Nanobody against EpsC: what each replacement does at the interface

Target, serine O-acetyltransferase EpsC from Lactobacillales (possibly one domain of it): AQIGEGVFIDHGMGVVIGETPIIEDDVVLFHGVTLGGTGKEKGKRHPTIKKGAFISAHAQILGPVTIGESARIGASAVVLSDIPNEATAVGIPAKVVRIKGKKVSQDDQNL
Starting binder, a nanobody (VHH) of 113 residues: QVQLQESGGGLVQPGGSLRLSCAASGTTVSRSVLGWYRQAPGKERELVASINIGGITSYAESVEGRFTISRDNVKNTLYLQMNSLKPEDTAMYYCRDFISDSWGQGTQVTVSS

Predicted starting complex, target first:
Amino acid sequence: AQIGEGVFIDHGMGVVIGETPIIEDDVVLFHGVTLGGTGKEKGKRHPTIKKGAFISAHAQILGPVTIGESARIGASAVVLSDIPNEATAVGIPAKVVRIKGKKVSQDDQNL
Amino acid sequence: QVQLQESGGGLVQPGGSLRLSCAASGTTVSRSVLGWYRQAPGKERELVASINIGGITSYAESVEGRFTISRDNVKNTLYLQMNSLKPEDTAMYYCRDFISDSWGQGTQVTVSS
């Protein structure tokens, strides 16, 4: 894994970081977070977590997806698609519920 | 290829229970993210329950407390235990493997007096 500066891993218990994730500066990872692949691809098959993203406890970020800058991923969410900058995503599978603090329509997310 | 086969649907009276099964092949239920969807006539398909790789579950508000998603790793089968059934639970129920984006063919649940 490639890990930036200022990355905070809260308690570290149960965090699984696969072979190829990219974790940029100032990312926060809570306990139980998985950054992993889906088993489908060669090469880069793990997530990229952009600067300042906040990944809540037990979230599973799977595949070659990108978590945008300053995005927040809710506890126990399963992320299988790219998450925009400054978005909040929650659920299994995760859906974006806010961007820049403003609610978004669930109909715009085709998961 | 992932294949999913639902069973266990049927006709049941309000307040009754059913257990739906989704037999999987080509994927391992303990290593995947899975869910149950339902579609009532004239409505869009909706997610009612899901389970992640580690066994953490999520439910639609309309079914929370009444439905339980689970899996049996030996039988490679996903379940939906449906209790306290209501007429509004009448729908075709589908299982889905989110990793492969595979769907079963569905099983009908009809809750009617």
């Amino acid at each position: 894994a490639q890990i930036g500066e200022g990355v905070f891993i809260d308690h570290g218990m149960g965090v699984v970081i696969g072979e190829t994730p990219i974790i940029e500066d100032d990312v926060v990872l809570f306990h139980g977070v998985t950054l992993g692949g889906t088993g489908k691809e060669k090469g880069k098959r793990h997530p990229t977590i952009k600067k300042g993203a906040f990944i809540s406890a037990h979230a599973q970020i799977l595949g070659p997806v990108t978590i945008g800058e300053s995005a927040r991923i809710g506890a126990s969410a399963v992320v299988l698609s790219d998450i925009p900058n400054e978005a909040t995503a929650v659920g299994i599978p995760a859906k974006v519920v806010r961007i820049k603090g403003k609610k978004v329509s669930q109909d715009d997310q085709n998961l | 290829q992932v294949q999913l086969q639902e069973s266990g649907g049927g006709l049941v009276q309000p307040g009754g229970s059913l257990r739906l099964s989704c037999a999987a092949s080509g994927t391992t239920v303990s290593r995947s993210v899975l869910g149950w969807y339902r579609q009532a006539p004239g409505k869009e398909r909706e997610l009612v329950a899901s389970i992640n790789i580690g066994g953490i579950t999520s439910y639609a508000e309309s079914v929370e407390g009444r439905f339980t998603i689970s899996r049996d790793n030996v039988k490679n089968t996903l379940y939906l235990q449906m209790n306290s059934l209501k007429p509004e639970d009448t729908a075709m129920y589908y299982c889905r493997d989110f990793i492969s984006d595979s769907w079963g063919q569905g099983t009908q649940v009809t809750v009617s007096s």

No binder described here has been made or tested: the structures are models, and every effect on binding is a prediction. Residues are numbered sequentially along each chain as shown.

The site on EpsC has two characters. One part is nonpolar, with target residues Leu62, Val78, Leu80, Ile92 and Pro93. The other is more polar, with target Thr34, Thr38, His58, Gln60 and Ser76, plus exposed backbone around target Gly14 and Gly32. In the starting model, binder Val33 in CDR1 sits against target Val78. In CDR2, binder Ser50 hydrogen-bonds to the backbone of target Ile92, Asn52 lies over target Gln60, Val78 and Ile92, Ile56 rests on target Ser76, and Ser58 touches target Ile92. In CDR3, binder Phe98 covers target Leu80 and Pro93, and Ile99 meets target Thr38. This design is the first reference. Each round changes the current reference, and a replacement is carried forward only when the text says so.

Round 1 is a single CDR3 replacement, arginine 96 to tyrosine, and it is a poorer predicted binder than the reference. Arg96 only grazes target Leu111, near the end of the target chain, and Tyr96 cannot be placed with confidence. So slight a contact does not explain the loss. The reference keeps Arg96.

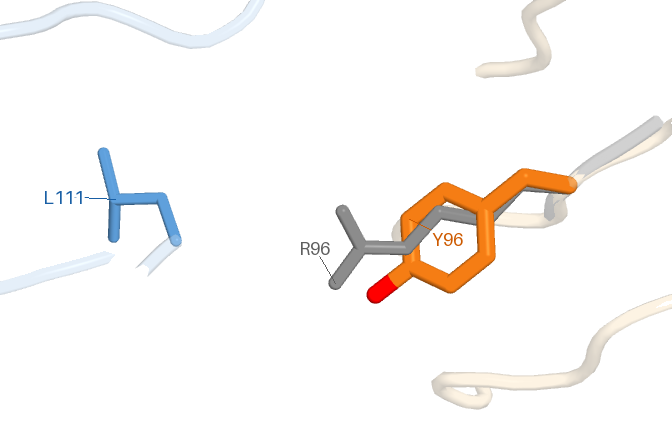
Arginine 96 to tyrosine near target Leu111, with the old side chain in gray, the new one in orange and the target in blue, and the variant laid onto the earlier pose. In every panel, a dashed line is a polar contact in that particular model; some don't hold up in repeat predictions, and the text doesn't count them.

Round 2 makes two CDR2 replacements together, serine 50 to glutamate and isoleucine 53 to glutamate, and predicted binding is weaker. Ser50 had its hydrogen bond to the backbone of target Ile92, while Ile53 lightly touched target Gln60 and Leu62. Neither glutamate has a reliable modelled position. A likely reason is that negative charge suits this largely nonpolar surface badly, though the pair cannot be separated. Both are dropped.

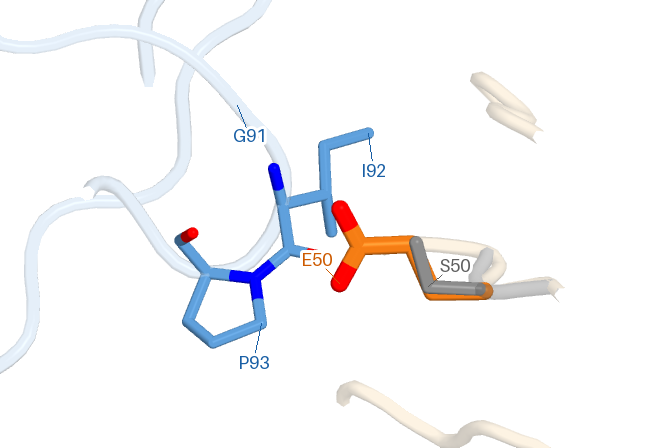
Serine 50 to glutamate beside target Gly91, Ile92 and Pro93, with the variant laid onto the earlier pose.

Round 3 pairs valine 33 to tyrosine in CDR1 with asparagine 52 to threonine in CDR2, and the combination is expected to reduce affinity. Val33 had rested on target Val78, and Asn52 on target Gln60, Val78 and Ile92. The new side chains have no dependable placement. The much larger tyrosine may not fit where valine did, but the loss could come from either change. The reference stays as it was.

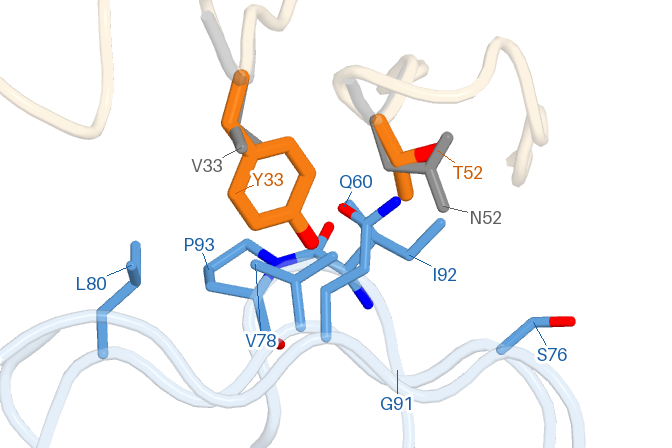
Valine 33 to tyrosine and asparagine 52 to threonine, laid onto the earlier pose, among target residues including Gln60, Val78 and Ile92.

Round 4 is threonine 57 to aspartate in CDR2, and it is predicted to be harmless, leaving binding about the same. Thr57 had no more than a faint contact with target Ile92, and Asp57 has no lasting contact with the target at all. Neighbouring Asn52 loses its contact with target Val78, with little apparent cost. This position seems to lie at the edge of the interface. The aspartate is not carried forward.

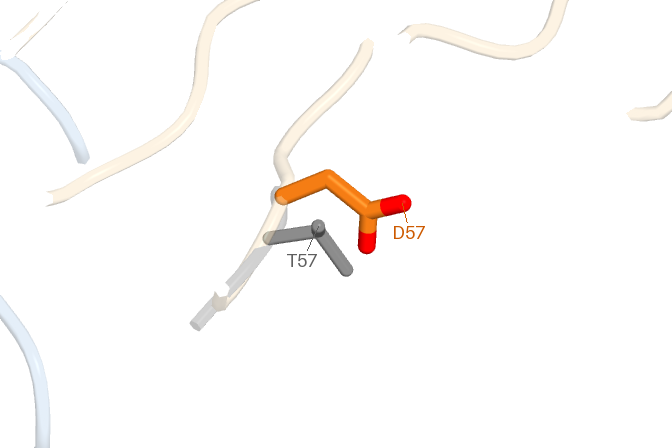
Threonine 57 to aspartate, with no target residue close enough to be drawn.

Round 5 joins two CDR2 replacements, glycine 54 to glutamine and isoleucine 56 to tyrosine, and the modelled interaction gets stronger. Gly54, with no side chain to offer, only brushed target Gln60; Gln54 hydrogen-bonds to target His58 and to the backbone of target Gly32. Ile56 rested on target Ser76; Tyr56 keeps that contact, adds packing against target His58 and hydrogen-bonds to it. The new polar groups probably help on this polar side of the site, though the round does not show how the gain is shared. Both replacements enter the reference.

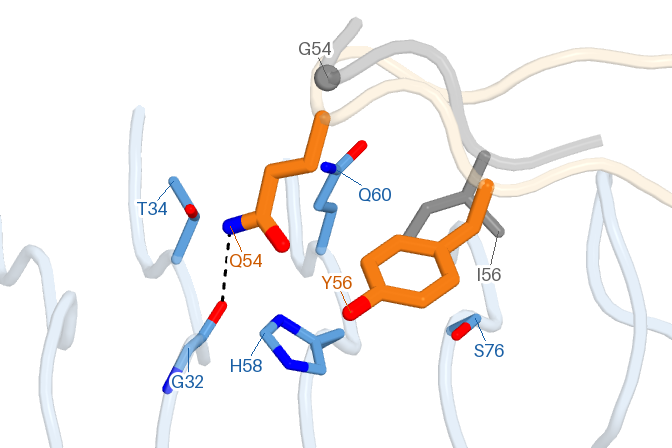
Glycine 54 to glutamine and isoleucine 56 to tyrosine around target Gly32, Thr34, His58, Gln60 and Ser76.

Round 6 is tyrosine 56 to isoleucine, which restores the starting residue while Gln54 stays, and it is predicted to be harmful. Tyr56 had both packed against and hydrogen-bonded to target His58, and had touched target Ser76. Ile56 has no confident position. With Gln54 present, then, tyrosine is preferred to isoleucine here, perhaps because isoleucine lacks an aromatic ring. Tyr56 remains.

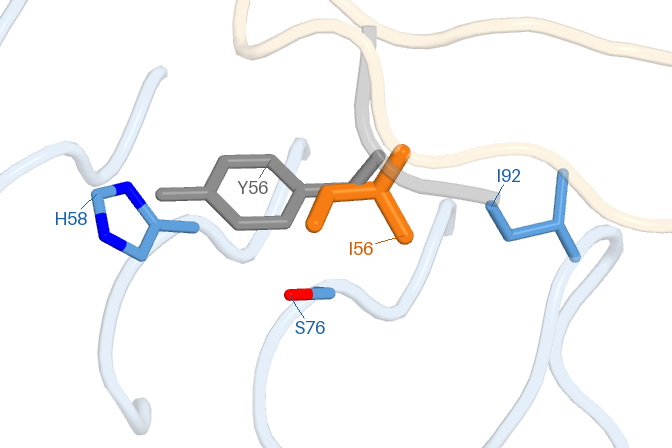
Tyrosine 56 to isoleucine near target His58, Ser76 and Ile92.

Round 7 combines tyrosine 56 to phenylalanine in CDR2 with isoleucine 99 to valine in CDR3, and the result is a better predicted binder. Phe56 gives up the hydrogen bond to target His58 but still packs on that residue and on target Ser76. Val99, slightly smaller than isoleucine, retains the contact with target Thr38 and the hydrogen bond from its own backbone to target Lys40. The ring at 56 may therefore matter more than the hydroxyl, but the two changes are not tested apart. Both are carried forward.

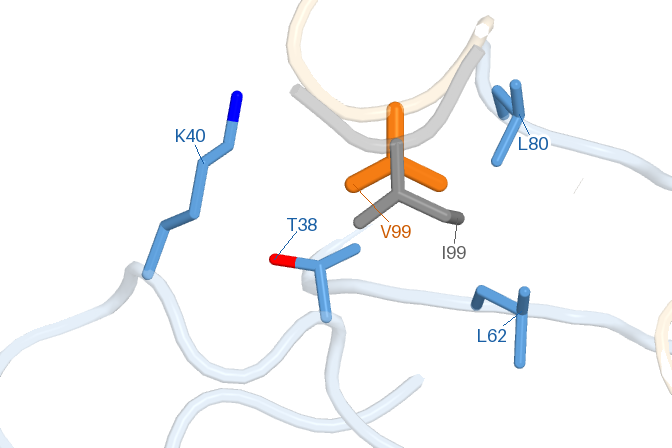
Isoleucine 99 to valine beside target Thr38, Lys40, Leu62 and Leu80.

Round 8 is phenylalanine 56 to serine, and predicted binding is much weaker. Phe56 had covered target His58 and Ser76, whereas the model finds no trustworthy place for Ser56. Serine is small and has no ring, so it probably cannot replace the lost packing. Phe56 stays in the reference.

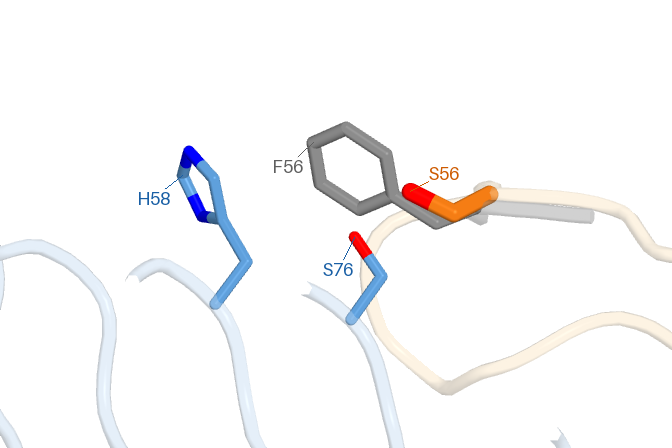
Phenylalanine 56 to serine near target His58 and Ser76.

Round 9 is isoleucine 51 to phenylalanine in CDR2, and the predicted effect on binding is neutral. Before and after, residue 51 makes only a marginal contact with target Ile92. The added bulk gains nothing visible at the interface, which fits the unchanged prediction. Ile51 is kept.

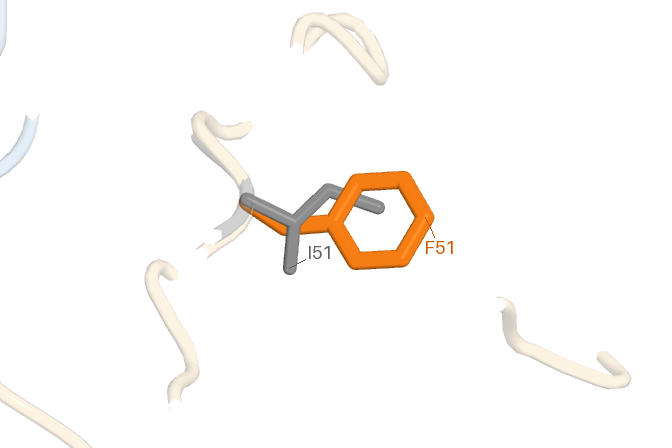
Isoleucine 51 to phenylalanine, with no target residue close enough to be drawn.

Round 10 is glutamine 54 to valine, and it is expected to reduce affinity. Gln54 had hydrogen-bonded to target His58 and to the backbone of target Gly32; Val54 just skims target Thr34 and Gln60. The whole pose shifts, and binder Ser50 and Asn52 lose their hydrogen bonds to the backbone of target Ile92 and Ser76. Valine's nonpolar side chain cannot form the bonds that glutamine made, a likely part of the loss. Gln54 stays.

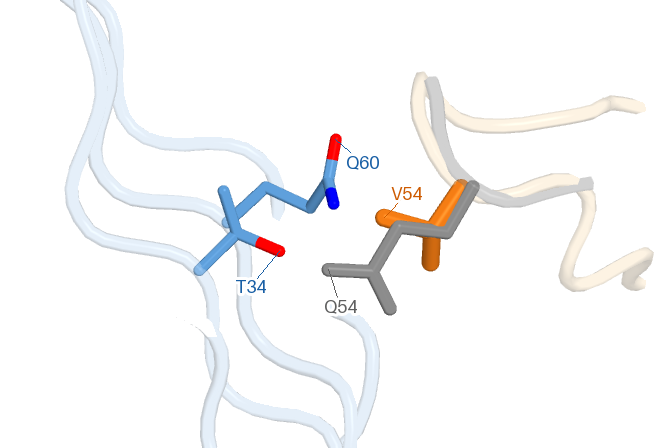
Glutamine 54 to valine near target Thr34 and Gln60, with the old binder laid onto the new pose.

Round 11 pairs phenylalanine 56 to glutamine with phenylalanine 98 to tyrosine in CDR3, and the modelled interaction gets far weaker. Phe56 had packed on target His58 and Ser76, and Phe98 on target Pro93. Neither new side chain is placed with confidence. Glutamine is polar and lacks a ring, which may explain part of the drop, but the share due to Tyr98 is unknown. Neither is kept.

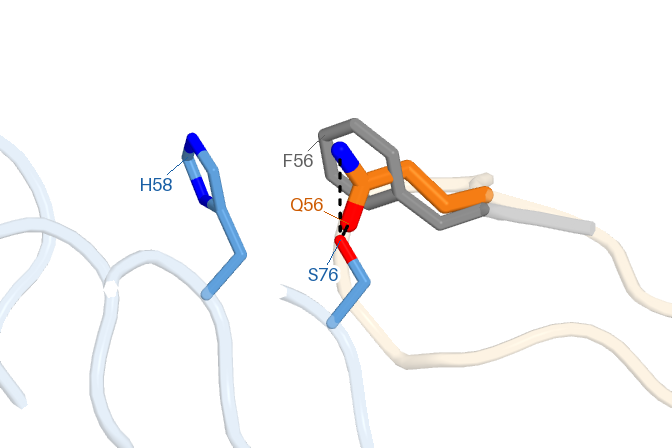
Phenylalanine 56 to glutamine near target His58 and Ser76.

Round 12 joins valine 33 to alanine in CDR1 with phenylalanine 56 to leucine in CDR2, and the pair is predicted to be strongly harmful. Val33 had met target Val78, and Phe56 target His58 and Ser76; the replacements have no reliable pose. Alanine offers less nonpolar surface than valine, and leucine has no aromatic ring, so either could contribute. The reference is unchanged.

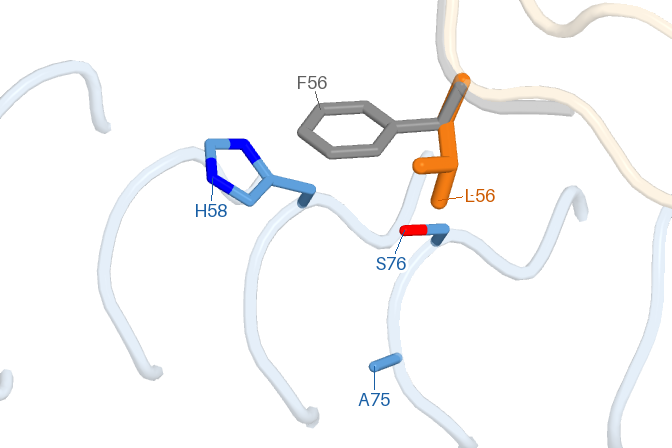
Phenylalanine 56 to leucine near target His58, Ala75 and Ser76, with the variant laid onto the earlier pose.

Round 13 combines phenylalanine 56 to tyrosine with phenylalanine 98 to glycine, and it is a poorer predicted binder. Tyr56 still packs on target His58 but no longer on Ser76, and Gly98 scarcely reaches target Leu80 where Phe98 had covered Pro93. Some contacts appear elsewhere, including one from binder Ile53 to target Leu62, while Ser50 loses its contacts with target Ile92. Removing the whole side chain at 98 is a plausible cause, but Tyr56 may share it. Both phenylalanines remain.

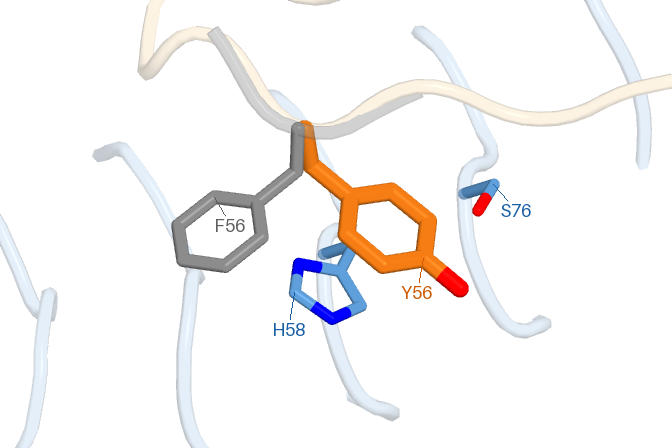
Phenylalanine 56 to tyrosine near target His58 and Ser76, with the old binder laid onto the new pose.

Round 14 is asparagine 52 to histidine in CDR2, and predicted binding is weaker. Asn52 had packed on target Gln60 and Ile92 and hydrogen-bonded to the backbone of target Ser76. His52 keeps that bond, adds one to the backbone of target His58, and packs on target Gln60, Ser76 and Val78. Around it, Ser50 loses its hydrogen bond to target Ile92, and Gln54 trades its bond to target His58 for one to the backbone of target Gly14. With gains and losses so mixed, the contacts do not settle the reason. Asn52 stays.

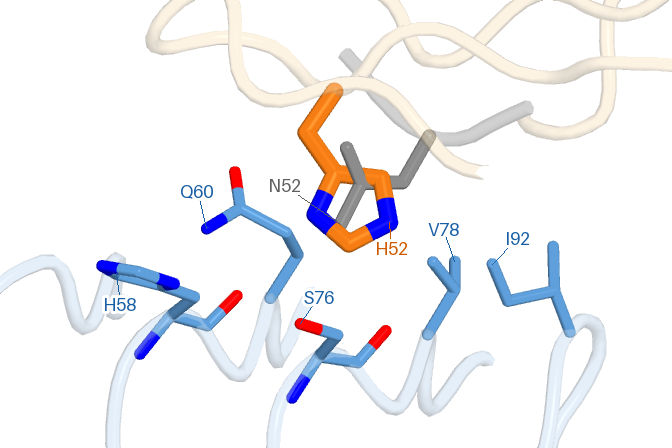
Asparagine 52 to histidine among target His58, Gln60, Ser76, Val78 and Ile92.

Round 15 is serine 58 to threonine in CDR2, and it is expected to enhance affinity. Both residues rest on target Ile92, and threonine's extra methyl group may suit that nonpolar neighbour. Nearby, framework Leu47 now also meets target Ile92 and Ile53 meets target Leu62, while Asn52 moves its hydrogen bond from the backbone of target Ser76 to that of His58. Ser50 loses its contacts with target Ile92, evidently an affordable loss. Thr58 joins the reference.

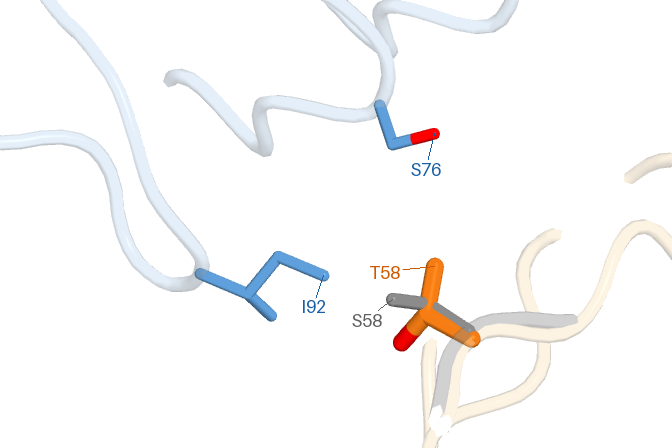
Serine 58 to threonine near target Ser76 and Ile92, with the old binder laid onto the new pose.

Round 16 pairs phenylalanine 56 to isoleucine with phenylalanine 98 to valine, and predicted binding is far weaker. On paper little moves: Ile56 still touches target His58, and Val98 still touches target Ile92 and Pro93. Binder Tyr37 gains a hydrogen bond to the backbone of target Ile92, while Asn52 loses its bond to that of target His58. Both replacements remove an aromatic ring, a possible reason, but their effects are not separated here. Neither is carried forward.

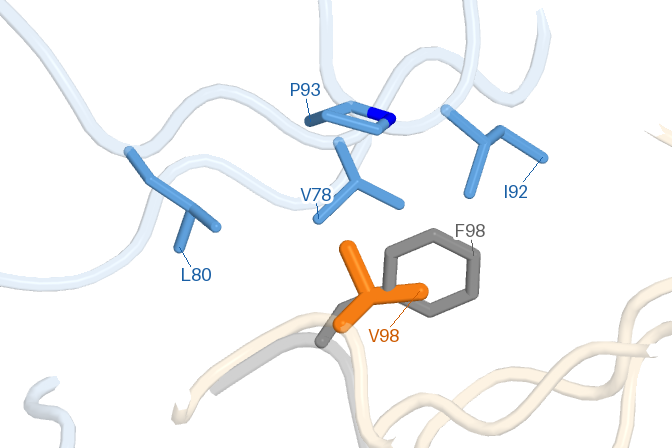
Phenylalanine 98 to valine near target Val78, Leu80, Ile92 and Pro93.

Round 17 is phenylalanine 56 to isoleucine alone, and it too is predicted to be strongly harmful. Ile56 keeps its contact with target His58, and the backbone of Ile53 even gains a hydrogen bond to target Gln60, so the list of contacts does not show the damage. The lost aromatic ring is the likeliest explanation. This change is enough for a large loss by itself, which leaves the part played by Val98 in the previous round open. Phe56 is retained.

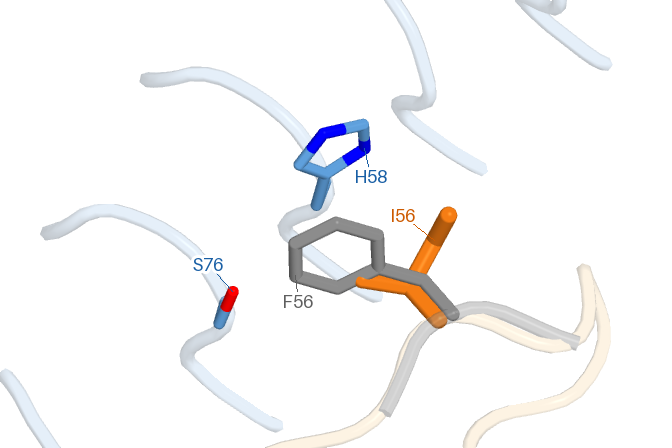
Phenylalanine 56 to isoleucine near target His58 and Ser76.

Round 18 is glutamine 54 to leucine, and the modelled interaction becomes much weaker. In the reference, Gln54 hydrogen-bonds to target Thr34 and to the backbone of target Gly14, Gly32 and Val33, and packs on target Val16 and Gly32. Leu54 keeps only the packing on Gly32. Leucine is similar in size but nonpolar, so the lost hydrogen bonds are the probable cause. Gln54 stays.

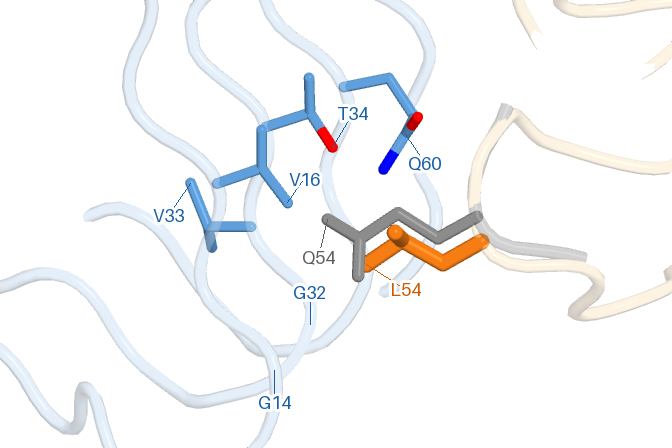
Glutamine 54 to leucine among target Gly14, Val16, Gly32, Val33, Thr34 and Gln60.

The best design is therefore the reference from round 15. It carries glutamine 54, phenylalanine 56, threonine 58 and valine 99, and is a far better predicted binder than the starting nanobody, with moderate confidence in its modelled interface.

Best design: QVQLQESGGGLVQPGGSLRLSCAASGTTVSRSVLGWYRQAPGKERELVASINIQGFTTYAESVEGRFTISRDNVKNTLYLQMNSLKPEDTAMYYCRDFVSDSWGQGTQVTVSS

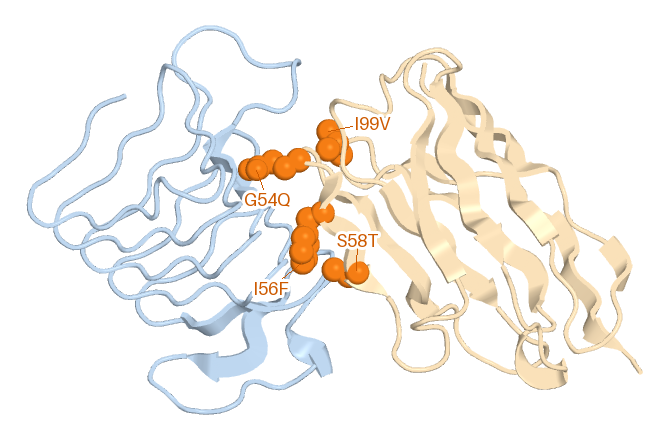
The whole complex, with the target in pale blue, the binder in pale orange and the side chains that differ from the start as orange spheres.

What this target wants from a binder, as far as the predictions go, is centred on CDR2. Position 56 favors an aromatic side chain against target His58: isoleucine and serine each fail there alone, and glutamine and leucine fail in company. Phenylalanine arrives with a gain, but it is never compared with tyrosine in isolation. Position 54 favors glutamine, whose polar side chain reaches target Thr34 and the backbone around Gly14 and Gly32; valine and leucine are both predicted to be worse. Position 58 favors threonine over serine against target Ile92, and position 52 favors asparagine over histidine, for reasons that stay unclear.

Elsewhere the advice is looser. Keeping Val33 against target Val78 and Phe98 against target Ile92 and Pro93 is the safer course, although every change at either position was made alongside another. Valine at 99 is compatible with the best design, but its own benefit is unproven. Arg96 is better kept than changed to tyrosine, without a clear contact to say why. Positions 51 and 57 tolerate the single replacements tried. The predictions advise against putting glutamates at 50 and 53 together, and against giving up the ring at 56 or the hydrogen-bonding side chain at 54.